A binder that lies across exposed β-strands faces a chemical problem: nonpolar side chains sit among charged ones, and covering the first kind can strip water from the second. This site on gammaproteobacterial pantoate–β-alanine ligase (AMP-forming) presents such a mixture, and the binder is a nanobody.

Target sequence: MNNRTAEQRKIAPGLYKVLSSIADKLQAGERDLDEIIAIAGQELNEKGFRADDIQIRDADTLLEVSENSKRAVILVAAWLGDARLIDNKMVELA

Starting nanobody: EVQLVESGGGVVQPGGSLRLSCAASGFTLSDYLTYWYRQAAGIERELIASINSYGGADYVDSVKGRFTISRDNSENTMYLQMNSLRAEDTGLYYCTALDAANFGGLTRNPNPYWGQGTLVTVSS

The predicted pose of the binder on its target:
Amino acid sequence: MNNRTAEQRKIAPGLYKVLSSIADKLQAGERDLDEIIAIAGQELNEKGFRADDIQIRDADTLLEVSENSKRAVILVAAWLGDARLIDNKMVELA
Amino acid sequence: EVQLVESGGGVVQPGGSLRLSCAASGFTLSDYLTYWYRQAAGIERELIASINSYGGADYVDSVKGRFTISRDNSENTMYLQMNSLRAEDTGLYYCTALDAANFGGLTRNPNPYWGQGTLVTVSS
Repeated sequence: MNNRTAEQRKIAPGLYKVLSSIADKLQAGERDLDEIIAIAGQELNEKGFRADDIQIRDADTLLEVSENSKRAVILVAAWLGDARLIDNKMVELA
Repeated sequence: EVQLVESGGGVVQPGGSLRLSCAASGFTLSDYLTYWYRQAAGIERELIASINSYGGADYVDSVKGRFTISRDNSENTMYLQMNSLRAEDTGLYYCTALDAANFGGLTRNPNPYWGQGTLVTVSS
């Protein structure tokens, strides 16, 4: 669930779209995290970012996702020009 | 050297308000991903709010519209404004920070930092 204003979404719309794409895959039951992250990095680069890091973690512990994880948080750092942007999105897992 | 200190908890009646603070030392809070969590007795710890590097906030449904996360970079402090408090909001509230500056294979601490917690009790 995203509570961002329309103004905040305009700051980094491509970054938010990549976060949403990762969230959609996780919600659909995909669990190959290395593959999901690699695809997201490619998408960021195609949108004009320089991908710095992407992580998917258990939202309750901020540690690795496990079979018992109920929620995940998606963490992205990427450069747009000289600006380093850091964002996240929570997602319910199956 | 890295420290997060929560404050502002207390006892309040239903419908009341509290403002929690999370003061950070030893690092710049806006370079980190930061969250508020809460834990009620007998229940697992729950992520309730996050704020990103440019002020974007996200909330779980149970607090949306009642709680507001914010950050004052000049004070290196994150806040949680809690309005319309309910009995089920009772619990220990923690702030956390996860180091995003070390992404990409640089020096890093993969473990989040946690504060000690501040207790919020909502009772009539």

All structures and outcomes here are computational predictions, untested by experiment. Each mutant is built on the running best and compared with it, and its edits are dropped unless stated otherwise. Numbering is sequential along each chain, not an antibody scheme. Edited residues belong to the binder, and their contact partners to the target.

The first mutant combines Y35I, Y54S and F103W. Y35 in CDR1 rests on target L62, V73 and N88; Y54 in CDR2 touches I11 and hydrogen-bonds to D87; F103 in CDR3 meets D52, Q55 and A77. Computed binding goes down. The nanobody shifts, neither tyrosine replacement holds a contact, and W103 moves to target R57 and L62. Lost tyrosine packing or the larger ring could be responsible.

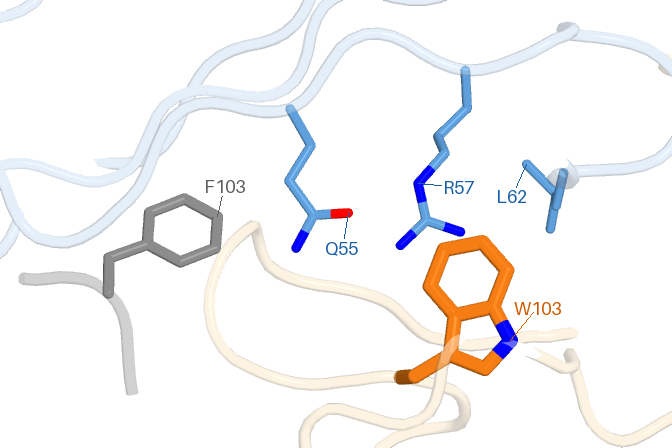
F103W near target Q55, R57 and L62, with the old binder overlaid on the new pose, the old side chain gray, the new one orange and target residues blue. Throughout, dashed lines are the polar contacts of just the one model drawn; a bond that most other predictions lack is treated as absent in the text.

Next come D31S, Y54R and F103P. D31 in CDR1 only grazes target I86, while the two aromatics have the contacts just described. Predicted affinity is lower. No reliable pose emerges, so contacts cannot explain why.

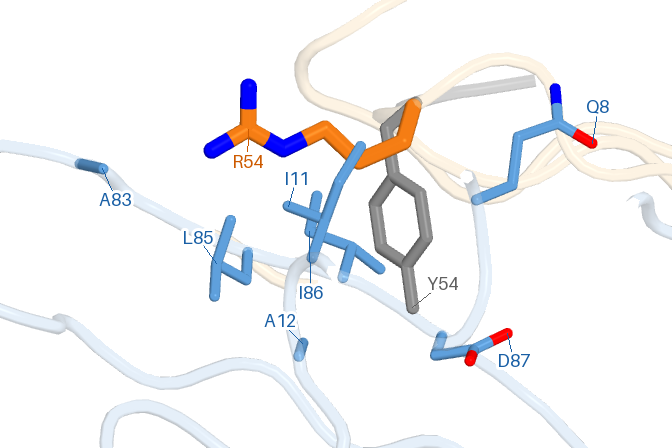
Y54R, with target I11, A12, I86 and D87.

S53G, D58M and A101Q alter a CDR2 serine hydrogen-bonded to target I86, a CDR2 aspartate against M90 and a CDR3 alanine brushing R84. The set is expected to hurt. M58 lies against target K89 and M90, and Q101 makes a backbone hydrogen bond to R84, but G53 loses its hold. The lost serine bonds may outweigh the gains.

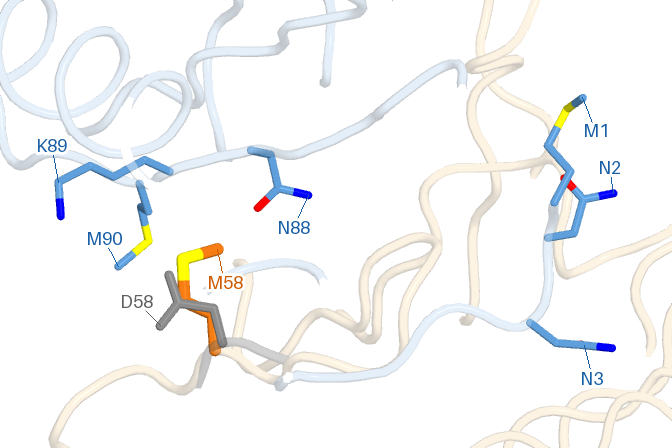
D58M beside target N88, K89 and M90.

Y35L, Y54I and L98Y replace the same two tyrosines as before, plus a CDR3 leucine lying on target R57 and L75. They are predicted to weaken binding. Y98 hydrogen-bonds to R57 and covers L62 and L75, yet L35 merely skims L62, and I54 keeps I11 but loses D87. The aliphatic replacements probably lack tyrosine's reach.

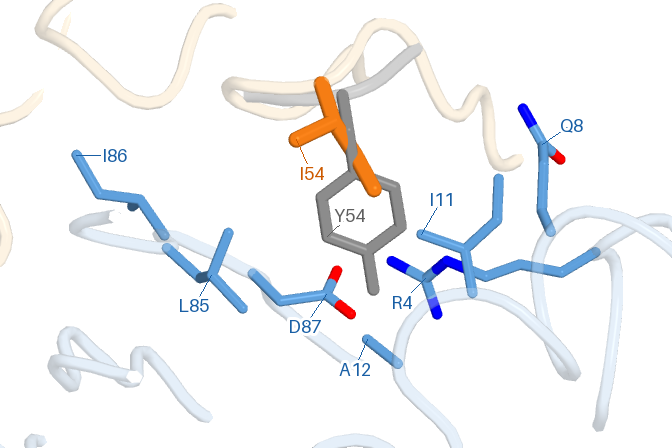
Y54I near target I11, A12 and D87.

L98D alone puts an acid in place of that leucine on target R57 and L75. It is predicted to be damaging. D98 forms a salt bridge with R57 but gives up L75, suggesting that the charge pair does not repay lost packing and the cost of dehydrating a carboxylate.

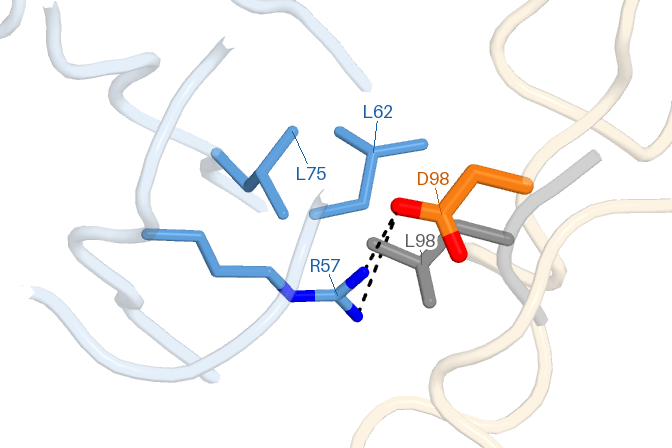
L98D with target R57, L62 and L75.

G56K adds a side chain to a CDR2 glycine that lightly touches target R4 and Q8. Computed binding falls. K56 only brushes Y16, and binder Y54 loses target I11, so the lysine may disturb its loop while adding little.

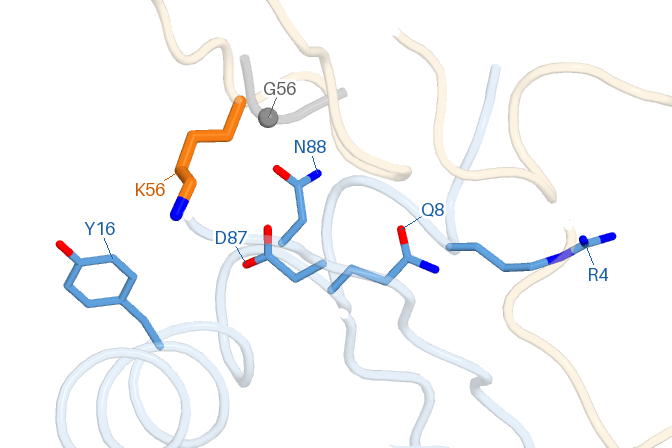
G56K among target R4, Q8 and Y16.

P110L changes a CDR3 proline whose backbone hydrogen-bonds to target R57. Predicted affinity is higher, and this becomes the running best. L110 nestles against R57, L62 and L75, while binder F103 and R108 gain hydrogen bonds, although Y35, Y37 and Y54 lose some packing. Both added nonpolar contact and release of proline's backbone constraint may contribute.

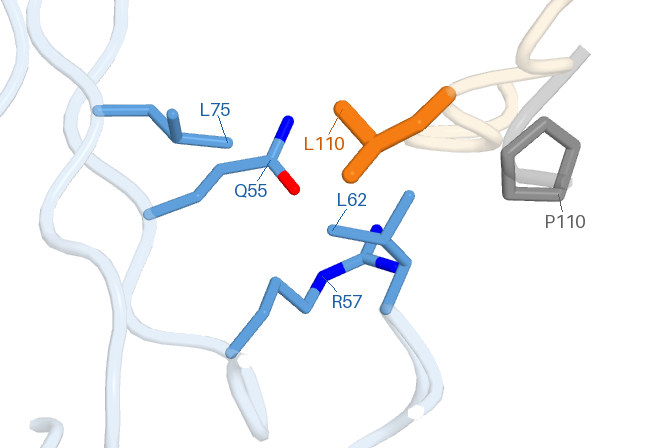
P110L with target Q55, R57, L62 and L75.

Y35I, Y54M and F103N follow. Y35 now touches target V73, Y54 has no stable partner, and F103 covers Q55, L75, V76 and A77, with a backbone hydrogen bond to R84. Computed binding drops sharply. There is no dependable pose to inspect, though polar asparagine plausibly suits that largely nonpolar patch poorly.

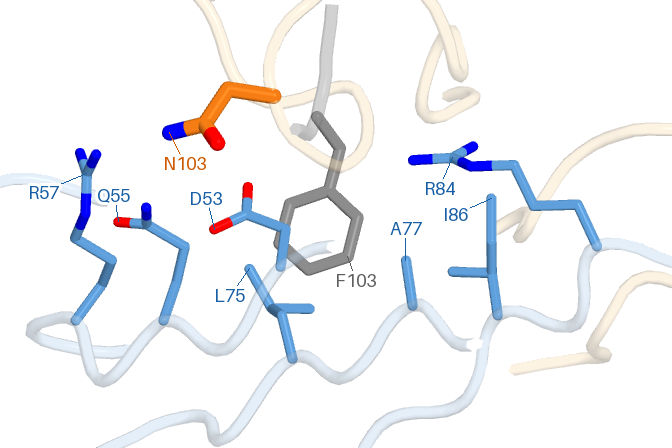
F103N, with target Q55, L75, A77 and R84.

In the mutant S53V, R108S and P112A, the original serine grazes target I86 and the CDR3 proline rests on L62. R108, also in CDR3, forms a salt bridge with target D53 and contacts I54, Q55 and R57. The combination is expected to hurt. V53 stays marginal, S108 keeps only the backbone bond to R57, A112 disengages, and binder F103 loses its bond to R84. Any of these losses could matter.

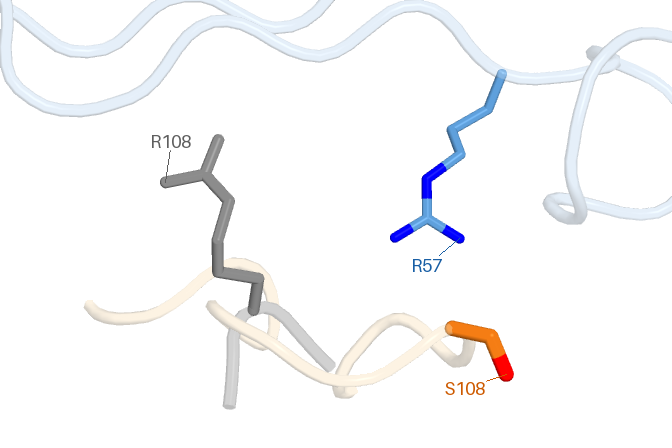
R108S beside target R57, with the old binder overlaid on the new pose.

A100Y, G104K and L110V all lie in CDR3. A100 touches target I86 and bonds through its backbone to R84, G104 bonds likewise to D53, and L110 covers R57, L62 and L75. The edits are predicted to be tolerated, with about equal binding, and are not kept. Y100 spreads over target L75, V76, A77 and I86, and K104 pairs with D52, but V110 loses contact and binder F103 cedes V76 and A77. Gains and losses appear to cancel.

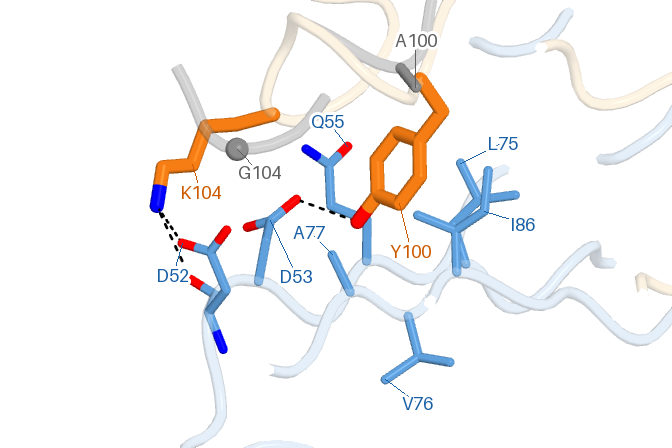
A100Y and G104K with target D52, D53, L75, V76 and A77.

S50D, Y54A and A101G affect lightly engaged residues: S50 in CDR2 skims target N88 and M90, Y54 lacks a steady partner, and A101 brushes R84. Predicted affinity is lower. The pose shifts, with D50 pairing with target R9 but approaching negatively charged D87. Repulsion and lost framework contacts with target A59, D60 and R71 are possible causes.

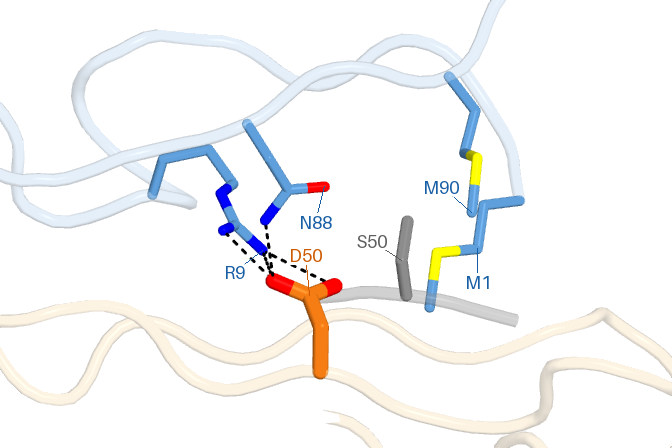
S50D with target M1, R9, N88 and M90.

F103I alone replaces the ring lying over target Q55, L75, V76 and A77. It is predicted to weaken binding greatly. I103 touches only target D53, and the same framework contacts disappear. Being hydrophobic seems insufficient here; isoleucine's branch next to the backbone may keep it from settling into the patch.

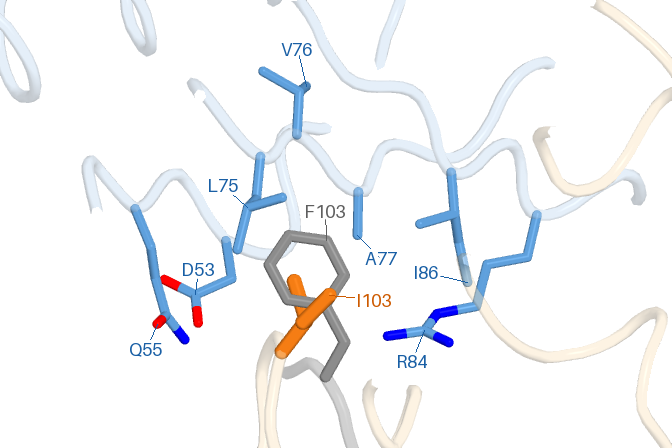
F103I with target D53, L75, V76 and A77.

L33H, N52Q and F103S change that ring again, along with a CDR1 leucine on target I86 and N88 and a CDR2 asparagine grazing D87 and N88. Computed binding goes far down. In a shifted pose, H33 reaches target L75, V76 and I86, Q52 stays peripheral, and S103 hardly meets D52. Serine is probably too small and polar to replace the ring, though its effect is not isolated.

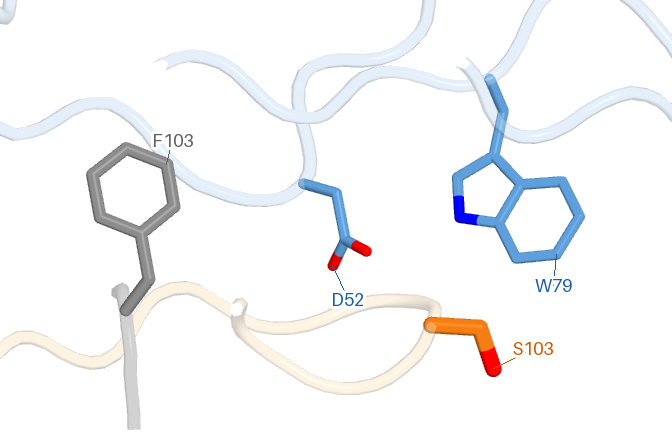
F103S near target D52 and W79, with the old binder overlaid on the new pose.

Y32F, G104T and R108S involve a CDR1 tyrosine without stable contacts and the two CDR3 residues bonded to target D53. Together they are expected to help, and all three join the running best. F32 remains unengaged, T104 brushes target D52 and D53, and S108 retains the backbone bond to R57. These contacts do not explain the gain, but the arginine's salt bridge appears dispensable in this setting.

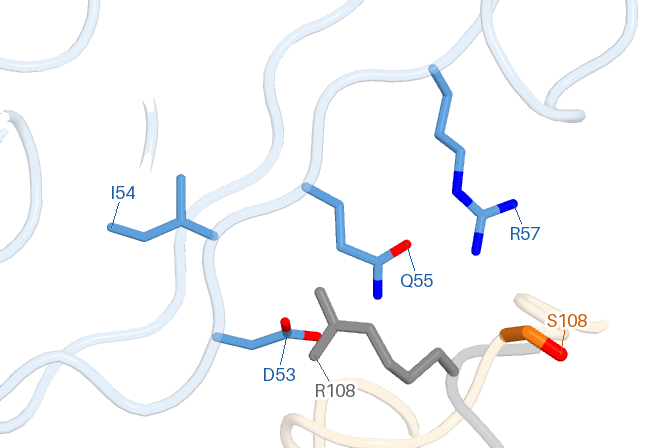
R108S with target D53, I54, Q55 and R57.

L33F, A101R and F103L come next. At this point L33 contacts target I86, D87 and N88, A101 grazes R84, and F103 lies on L75, A77 and I86. Computed binding goes up, and the three edits are carried forward. F33 adds target L75, R101 stays marginal, and L103 covers D53, L75, V76 and A77 while keeping the R84 bond. Leucine branches farther from the backbone than isoleucine, which may let it fit, but no single edit can claim the gain.

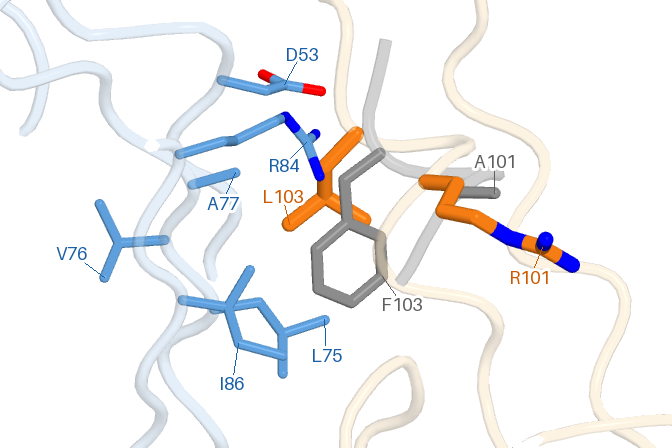
F103L and A101R with target D53, L75, V76, A77 and R84.

Y35K, Y54F and Y59P replace three tyrosines. Y35 skims target V73, L75 and N88, Y54 now leans on R4 and A12, and Y59 in CDR2 brushes M90. The mutant is predicted to be severely damaging. No trustworthy pose results, so a buried lysine charge or a backbone distorted by proline remains conjecture.

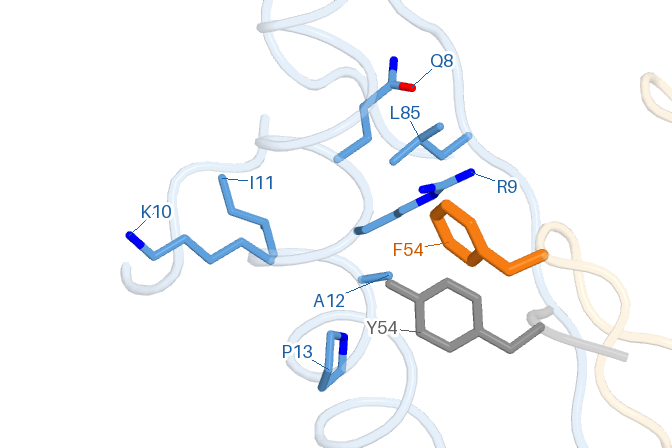
Y54F, with target Q8, I11, A12 and P13.

The overall best design carries Y32F, L33F, A101R, F103L, G104T, R108S and P110L, and its predicted affinity is far higher than that of the starting nanobody.

Final sequence: EVQLVESGGGVVQPGGSLRLSCAASGFTLSDFFTYWYRQAAGIERELIASINSYGGADYVDSVKGRFTISRDNSENTMYLQMNSLRAEDTGLYYCTALDARNLTGLTSNLNPYWGQGTLVTVSS

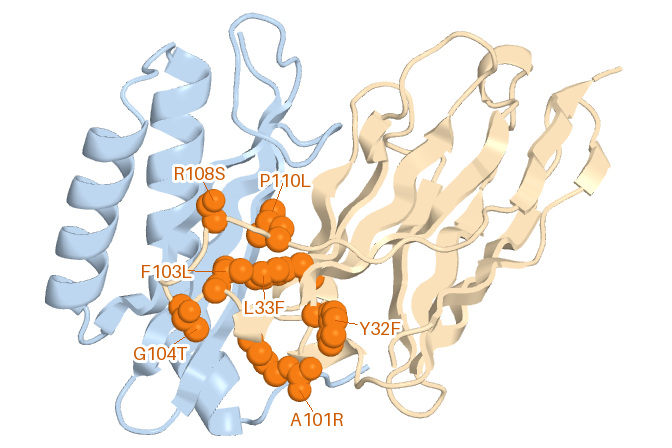
The whole final complex, with the target pale blue, the binder pale orange and side chains that differ from the start as orange spheres.

The predictions favor a binder that surrounds target L75 and its neighbors with well-fitting nonpolar side chains: phenylalanine or leucine at binder positions 33 and 103, and leucine at 98 and 110. Backbone hydrogen bonds from CDR3 to target D53, R57 and R84 border this patch. Polar contacts extend the interface, with binder S53 bonding to target D87, binder Y37 to the backbone of target A59, and binder E46 and D58 pairing with target R71 and K89, respectively.

The predictions disfavor isoleucine at binder position 103, aspartate at 98 and lysine at 56, each tested alone. Less certainly, because the edits came in groups, they discourage polar residues, proline or tryptophan at 103, and replacing Y35 and Y54 together. On this surface they favor keeping nonpolar packing over trading it for a salt bridge.